Scientist: The target is a GP-PDE domain-containing protein from Enterobacterales, possibly just one domain of it: MTTRLGCVSIHLNHKLLDAARVASLKQAGLHILVYTVNKPQRAAELLRWGVDCICTDAIDVIGPNFQP

The starting binder is an antibody Fv: VH: QVQLQESGPGLVKPSETLSLTCTVSGGSISSSGSAWGWIRQPPGKGLEWIGSIFSSGSTTYNPSLKSRVTISVDTSKNQFSLKMNSMTAADTAVYYCARGVGPVIYSRRGELRSLFGYWGQGTLVTVSS VL: QSALTQPPSVSGAPGQRVAISCTGSSANVGIRGLVHWYQQLPRTAPKLLIYGDSKRPSGVPDRFSGSQSGTSASLVITGLQPEDEADYFCQSFDLSLFALVFGTGTKVTVL

This is the structural model for those sequences.
């Protein structure tokens, strides 16, 4: 994947991902959005692996004050 | 029920800064997870999202406008505001404030609520010499 | 500027069915659960009509329905009423821009 491809994105059910799959997708130059992540521990894990965006209904715990 | 009302000047000269305020009533602007947005609509045309702010002060802006837009919140007055620099005739529009609702989209670059459930009535801003 | 594409206008007689398309990309409309629709009556603010692709807020009649497939979404109005004459906008999130994006808008005319 080259920087010329720019904003290539993928959106996935978060349950399909592990650290190796996230690493592979990021190495291919993809922006990753996962849905629907309502547990803060899982959200933090996905972000540590390199996921770009989390879509959540848990707005009281995964919002601007969230500490991943 | 939450209600929103825009206020500010209806006329702005070219190159000057627009300053608008949205007053929130019937609820607290600082409720957990609360997000607020500015959207504009040129006369007879479509809607354009300008930016959003959480009550915490976290902001996200439309990339096409980011260099000249600032949104801020004043929790003591239950208000949030829009400043837009370097106004031109192309910026003539009805400006709406709105309450963000729906899922949160969280990222290292910022966060957004995905949609707008409550809107103010809008205020026309004309940019003219 | 990225805008979602909608037909400029559609029309129908009272009681008929009209459909409004909203065409985007895999970075926006193609993301399941994030397409929303607003109704804007003349000289009024937009009002939320459909959210999460297909869900109706309380008070919205069931003759309004939404769907999403591929990189397109659709708003369908059945049993068209004179009060449905308005502008309709889709809205989504764009992952590549990290921005909220609106459609170009569709005027519905009741004949």
């Amino acid at each position: 994947m080259t920087t010329r491809l720019g904003c290539v994105s993928i959106h996935l059910n978060h349950k399909l991902l592990d650290a190796a799959r996230v690493a592979s997708l990021k190495q291919a130059g993809l922006h990753i959005l996962v849905y629907t992540v309502n547990k803060p521990q899982r959200a933090a894990e996905l972000l540590r692996w390199g996921v770009d965006c989390i879509c959540t209904d848990a707005i009281d715990v995964i919002g601007p004050n969230f500490q991943p | 029920q939450v209600q929103l009302q825009e206020s500010g000047p209806g006329l702005v000269k070219p190159s000057e800064t627009l300053s608008l305020t949205c007053t929130v009533s019937g609820g607290s602007i600082s409720s957990s997870g609360s997000a607020w947005g500015w959207i504009r609509q040129p006369p007879g045309k479509g809607l354009e999202w300008i930016g959003s702010i959480f009550s915490s002060g976290s902001t996200t802006y439309n990339p096409s406008l980011k260099s000249r837009v600032t949104i801020s919140v004043d929790t003591s007055k239950n208000q949030f505001s829009l400043k837009m620099n370097s106004m031109t005739a192309a910026d003539t529009a009805v400006y709406y404030c709105a309450r963000g609702v729906g899922p949160v989209i969280y990222s290292r670059r910022g966060e957004l609520r995905s949609l707008f459930g409550y809107w103010g009535q809008g205020t026309l801003v004309t940019v003219s010499s | 500027q990225s805008a979602l594409t909608q037909p400029p206008s559609v029309s129908g007689a009272p009681g008929q069915r009209v459909a409004i398309s909203c065409t985007g990309s895999s970075a926006n409309v193609g993301i399941r659960g994030l397409v929303h629709w607003y109704q804007q009556l003349p000289r009024t603010a937009p009002k939320l009509l459909i959210y999460g692709d297909s869900k109706r807020p309380s008070g919205v009649p069931d003759r309004f329905s939404g769907s999403q497939s591929g990189t397109s979404a659709s708003l369908v109005i059945t049993g068209l009423q004179p009060e449905d004459e308005a502008d309709y906008f889709c809205q989504s999130f764009d992952l590549s821009l990290f921005a909220l994006v609106f459609g170009t808008g569709t005027k519905v005319t009741v004949l």

With each chain numbered sequentially, how does it sit?

Colleague: The structures are computed rather than measured, and every effect rests on how a structure prediction model rates the interface. CDR-H3 runs along a target strand, with backbone hydrogen bonds from VH V104 to target T56 and from VH Y106 to target I54. The Y106 ring lies against target L47, G63 and F66, while VH F54 and E111 meet target P64. VL I31, F93, L95 and F98 cover a neighbouring strand surface around target H11, L33 and C53.

Scientist: What happens with VH Y106L+E111F and VL L34F+L95K?

Colleague: The variant is predicted to weaken binding, so the start remains the incumbent. No reliable pose emerges. Plausibly, leucine cannot fill the space of the Y106 ring, or lysine brings an unwelcome charge where L95 meets target L33 and C53, but the four mutations cannot be separated.

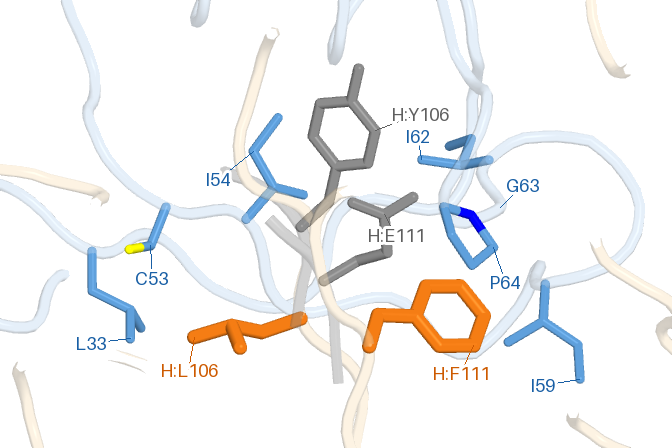
VH Y106L+E111F near target I54, G63 and P64, with old side chains gray, new ones orange and target residues blue. Each close-up shows one of several predicted models, with close polar atoms joined by dashes; the text goes by what most predictions agree on, which may be fewer bonds.

Scientist: And VH V104Y+E111Y with VL R32P?

Colleague: The modelled interaction gets stronger, and this becomes the incumbent. VH Y104 keeps valine's backbone bond and its contacts with target T56 and I59. VH Y111 still meets target P64, but adds G63 and a hydrogen bond to the I62 backbone. VL R32 only grazed target H11 and Y35, and proline makes no lasting contact here. A ring lying along the target loop is an attractive explanation, though no mutation is isolated.

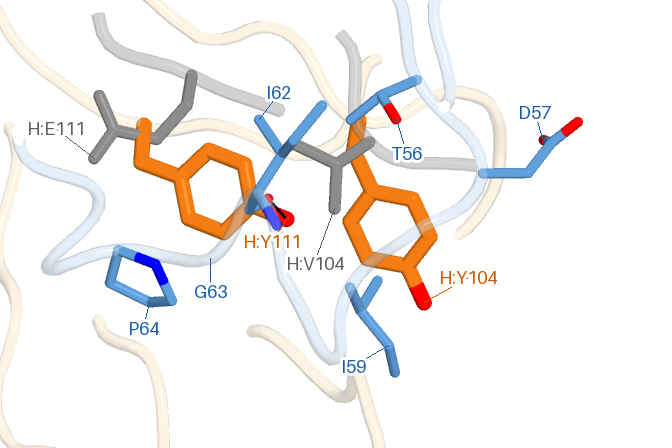
VH V104Y+E111Y beside target T56, I59, I62 and P64.

Scientist: How about VH F54Y+Y111V with VL S26K+F93I?

Colleague: That is predicted to destabilize the complex. VH V111 retains target P64 but loses G63 and the I62 hydrogen bond, and VL I93 no longer reaches target L33. VH Y54 meets target P64 as before, while VL K26, previously out of contact, just skims the target. Shrinking two aromatic side chains probably costs useful packing.

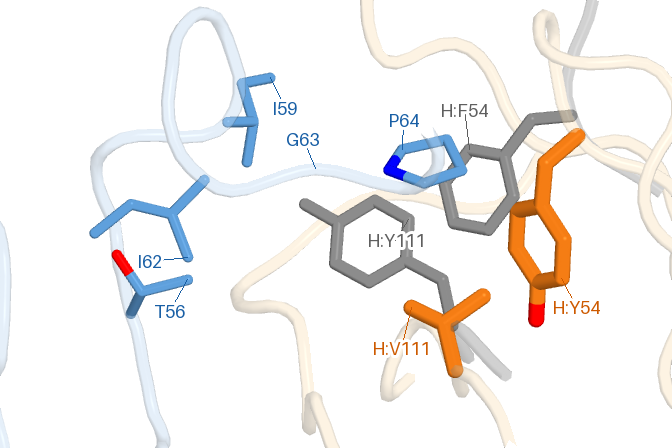
VH F54Y+Y111V with target I59, I62, G63 and P64.

Scientist: What does VH A35S+R109G with VL L95F do?

Colleague: It is predicted to weaken binding. Neither VH position holds the target before or after. VL F95 keeps target H31 and C53 while trading L33 for S9. That small exchange doesn't clearly explain the result, and the VH mutations could act through loop shape.

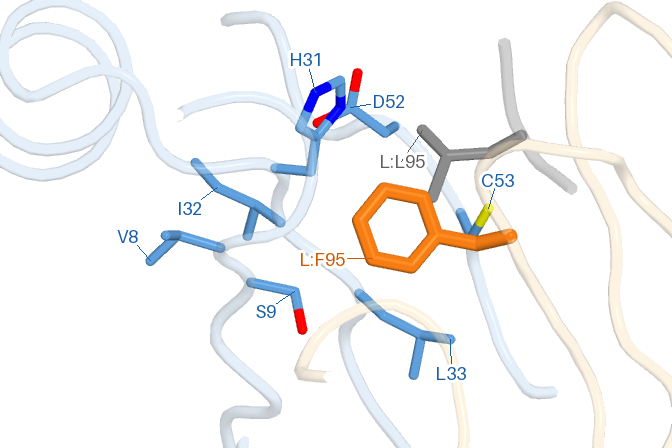
VL L95F among target S9, H31, L33 and C53.

Scientist: What about VH L115G alone?

Colleague: It is predicted to strengthen binding greatly, giving a new incumbent. Neither leucine nor glycine at this CDR-H3 position makes steady target contact. Yet VH Y104 gains target D57, Y106 gains side-chain contact with I54, and Y111 gains I59. I infer that less bulk, or glycine's backbone freedom, lets the loop settle closer.

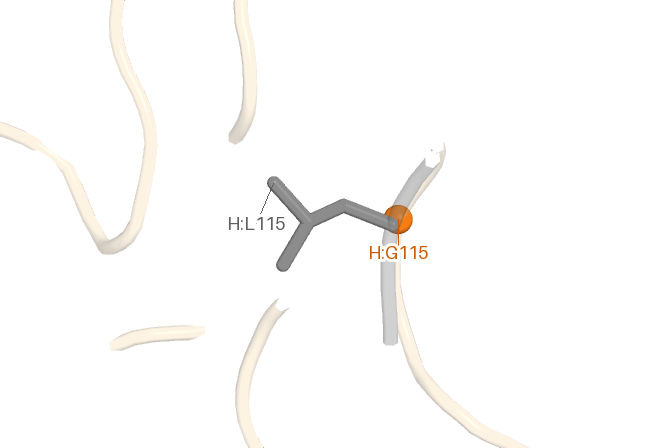
VH L115G, with the old binder laid onto the new pose and no target residue close enough to draw.

Scientist: And VH S107T?

Colleague: The modelled interaction gets much weaker. Both side chains touch target C53. Elsewhere, VL F98 loses C53 and VL G30 gains a backbone bond to target H11, which hardly accounts for so large an effect. Threonine's extra methyl may crowd a tight spot next to the paired backbones.

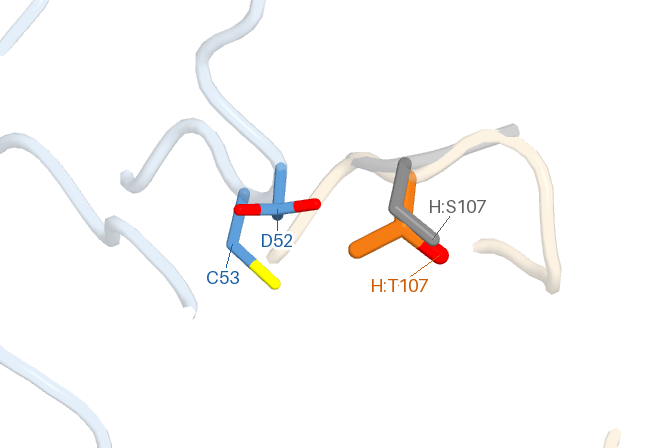
VH S107T beside target D52 and C53.

Scientist: How does VH S32G fare?

Colleague: It is predicted to be tolerated, with essentially no change, so the incumbent stays. This CDR-H1 position has no steady target contact with either residue.

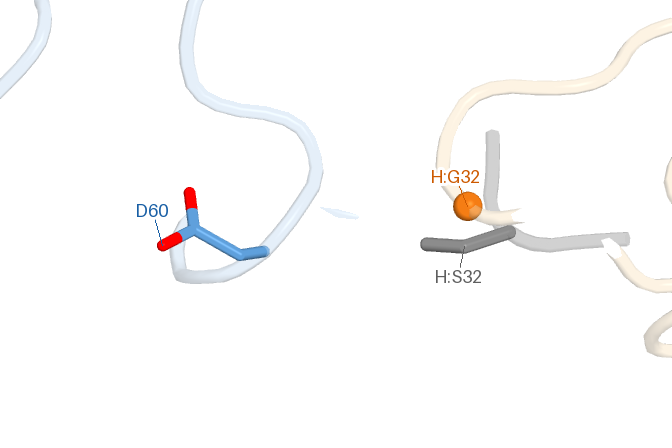
VH S32G with target D60.

Scientist: What about VH Y106W?

Colleague: It is predicted to be damaging. Tryptophan keeps target L47, F66 and the I54 backbone bond, and also reaches I62 and P68. However, tyrosine's hydrogen bond to the target F66 backbone gives way to one with G63, and VL L95 loses target H31. Tyrosine's size and hydroxyl may suit this site better, despite touching less of it.

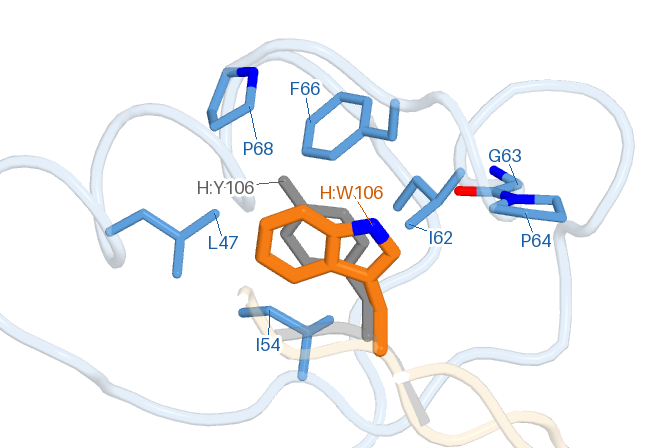
VH Y106W among target L47, I54, G63, F66 and P68.

Scientist: And VH S56K+S58G+Y104R with VL F98W?

Colleague: This is predicted to destabilize the complex severely, and it yields no dependable pose. In the incumbent, VH S56 and S58 sit by target P64, VH Y104 covers target T56, D57 and I59, and VL F98 meets target C53. Arginine might replace the ring poorly, even with D57 nearby, but any of the four could be responsible.

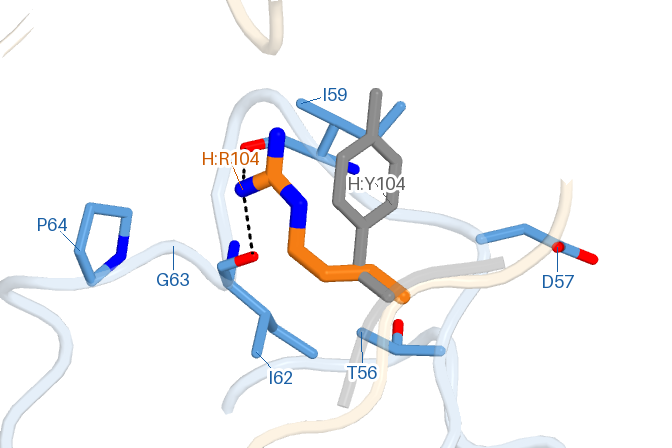
VH Y104R near target T56, D57 and I59.

Scientist: What comes of VH S56G with VL L34R+L95F?

Colleague: Predicted binding weakens sharply. VH G56 loses serine's faint contact with target P64 and N65. VL R34, where leucine only brushed target C55, now rests against it and forms a salt bridge with D57. VL F95 adds target H11 and I32. But the pose shifts, and VH Y104, Y106 and Y111 lose their packing against target D57, I54 and I59, respectively. The new contacts seem not to repay that disturbance.

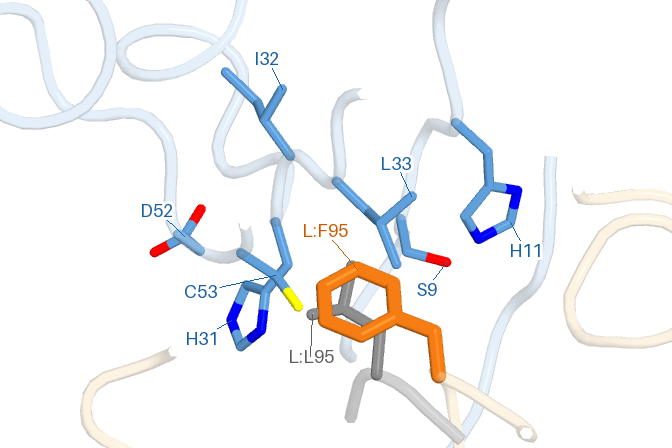
VL L95F with target S9, H11, H31, I32, L33 and C53.

Scientist: And VH S107T+R109G with VL L95F?

Colleague: The combination is predicted to be very damaging. VH T107 and VL F95 keep their predecessors' contacts, and VH 109 stays clear of the target. The same three CDR-H3 contacts with target D57, I54 and I59 disappear. S107T is the leading suspect, given its large predicted cost alone.

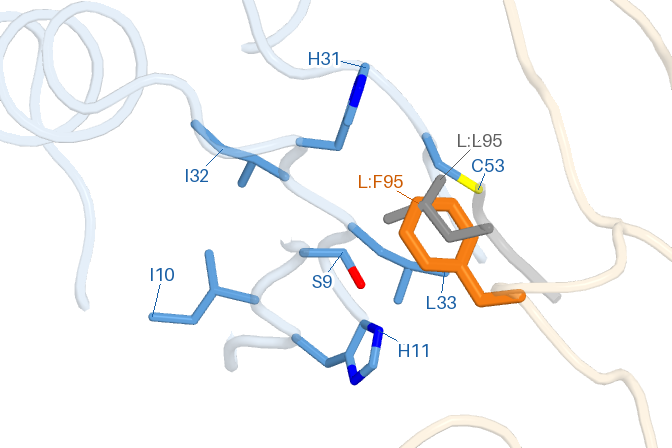
VL L95F against target S9, H31, L33 and C53.

Scientist: What about VH G33E+Y106T+S107K+Y111D?

Colleague: The modelled interaction becomes far weaker, with no trustworthy pose. The variant removes the rings that meet target L47 and F66 and the I59 to P64 stretch. It also puts a long, charged side chain by target C53 and an acid where VH G33 skims target I59. Each could suit this largely nonpolar surface poorly.

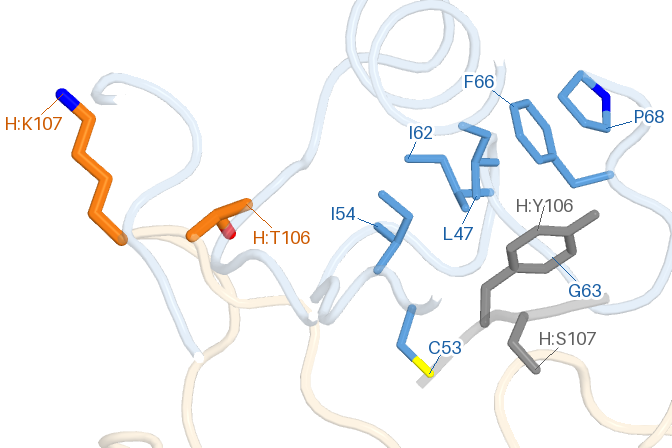
VH Y106T+S107K laid onto the earlier design's pose, near target L47, C53, I54 and F66.

Scientist: And VH P103R+Y106G with VL I31R+L34Y?

Colleague: Binding is predicted to weaken greatly, and again the placement is unresolved. Glycine removes the VH Y106 side chain altogether, and arginine replaces VL I31's nonpolar contact with target H11 and L33. VH P103 and VL L34 had only light contact around target C55. Lost hydrophobic packing is a reasonable guess.

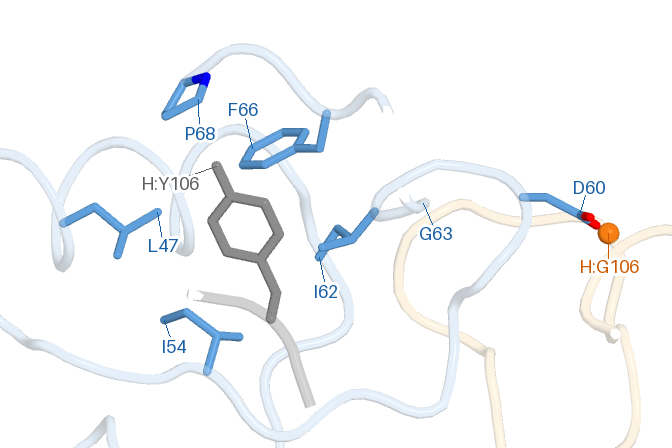
VH Y106G laid onto the earlier design's pose, near target L47, I54 and F66.

Scientist: How about VH Y104F with VL I31F+L95F?

Colleague: These are predicted to destabilize the complex. VH F104 keeps its backbone bond but leaves target D57 and extends to I62, G63 and P64. VL F31 adds target V34, Y35 and C55, and VL F95 adds D52. Meanwhile VH Y111 loses target I59 and its I62 hydrogen bond, and VH Y106 loses its packing against I54. F104 may be intruding on Y111's space.

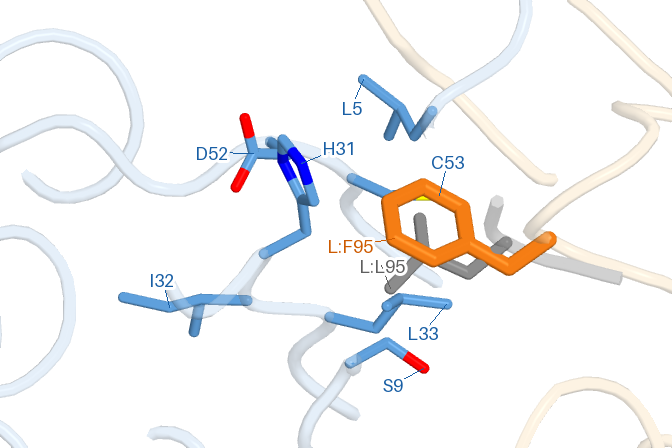
VL L95F beside target H31, L33, D52 and C53.

Scientist: What does VH Y104N do alone?

Colleague: It is predicted to weaken binding substantially. Asparagine keeps the backbone bond with target T56 but none of the side-chain packing against T56, D57 and I59. The pose moves, and VH Y106, VH Y111 and VL F93 each lose a contact. Since valine also reaches target I59, nonpolar bulk seems to be what asparagine lacks.

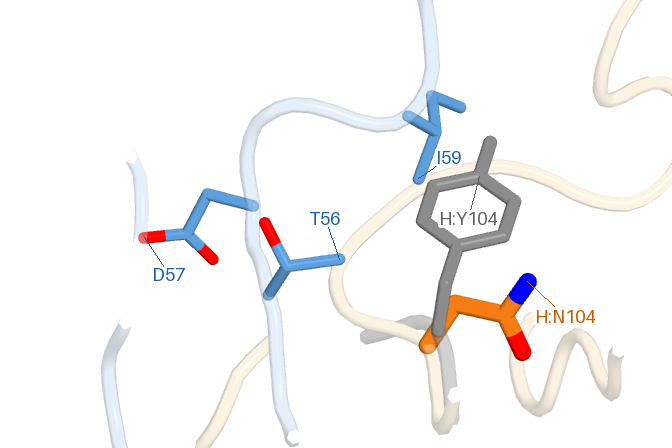
VH Y104N with target T56, D57 and I59.

Scientist: And VH R113H with VL V29I+D53N+L95F?

Colleague: That is predicted to be advantageous, and it becomes the incumbent. Only VL 95 touches the target steadily, with phenylalanine keeping S9, H31, L33 and C53 and adding D52. VH Y106 gains target P68, while VH Y104 loses packing against T56 and D57. The contacts don't explain the gain well, and because L95F also appears in variants that fare worse, it cannot be given the credit.

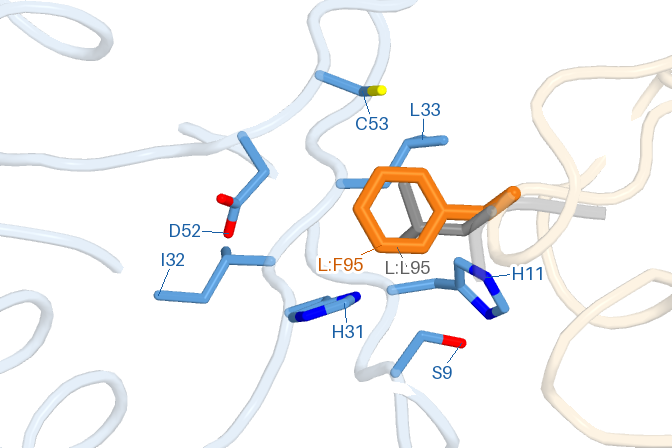
VL L95F among target S9, H31, L33, D52 and C53.

Scientist: Which design is best overall?

Colleague: This one, carrying VH V104Y+E111Y+R113H+L115G and VL V29I+R32P+D53N+L95F. Its interface is modelled confidently, and it is predicted to bind far more strongly than the start: VH: QVQLQESGPGLVKPSETLSLTCTVSGGSISSSGSAWGWIRQPPGKGLEWIGSIFSSGSTTYNPSLKSRVTISVDTSKNQFSLKMNSMTAADTAVYYCARGVGPYIYSRRGYLHSGFGYWGQGTLVTVSS VL: QSALTQPPSVSGAPGQRVAISCTGSSANIGIPGLVHWYQQLPRTAPKLLIYGNSKRPSGVPDRFSGSQSGTSASLVITGLQPEDEADYFCQSFDFSLFALVFGTGTKVTVL

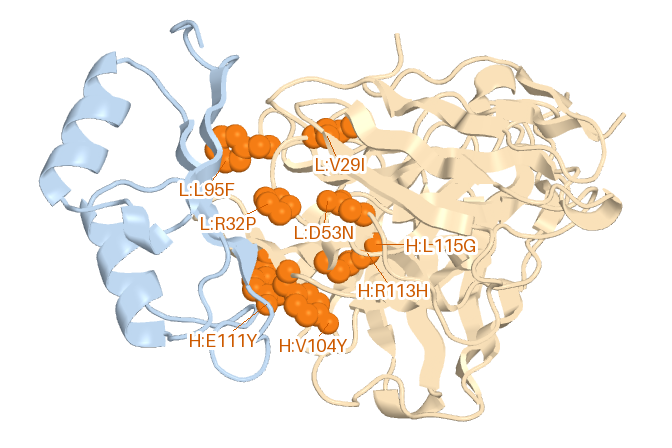
The whole final complex, with the target pale blue, the binder pale orange and side chains that differ from the start as orange spheres.

Scientist: So what does this target want from a binder?

Colleague: The predictions favor a CDR-H3 that pairs its backbone with target I54 and T56, supported by three tyrosines. VH Y104 covers target I59, VH Y106 sits among L47, F66 and P68, and VH Y111 follows I59 to P64, with the latter two also hydrogen bonding to the target backbone. They favor a small serine at VH 107 beside target C53, and glycine at VH 115, which seems to help indirectly. On VL, they favor nonpolar side chains over target L33, with isoleucine at 31 and leucine or phenylalanine at 95.

The clearest things to avoid are asparagine at VH 104, tryptophan at VH 106 and threonine at VH 107. Charges at these positions or at VL 31 and 95 also look unfavorable, though they appear only in combinations. Extra contacts, even a salt bridge, bring no predicted benefit in variants that unsettle CDR-H3.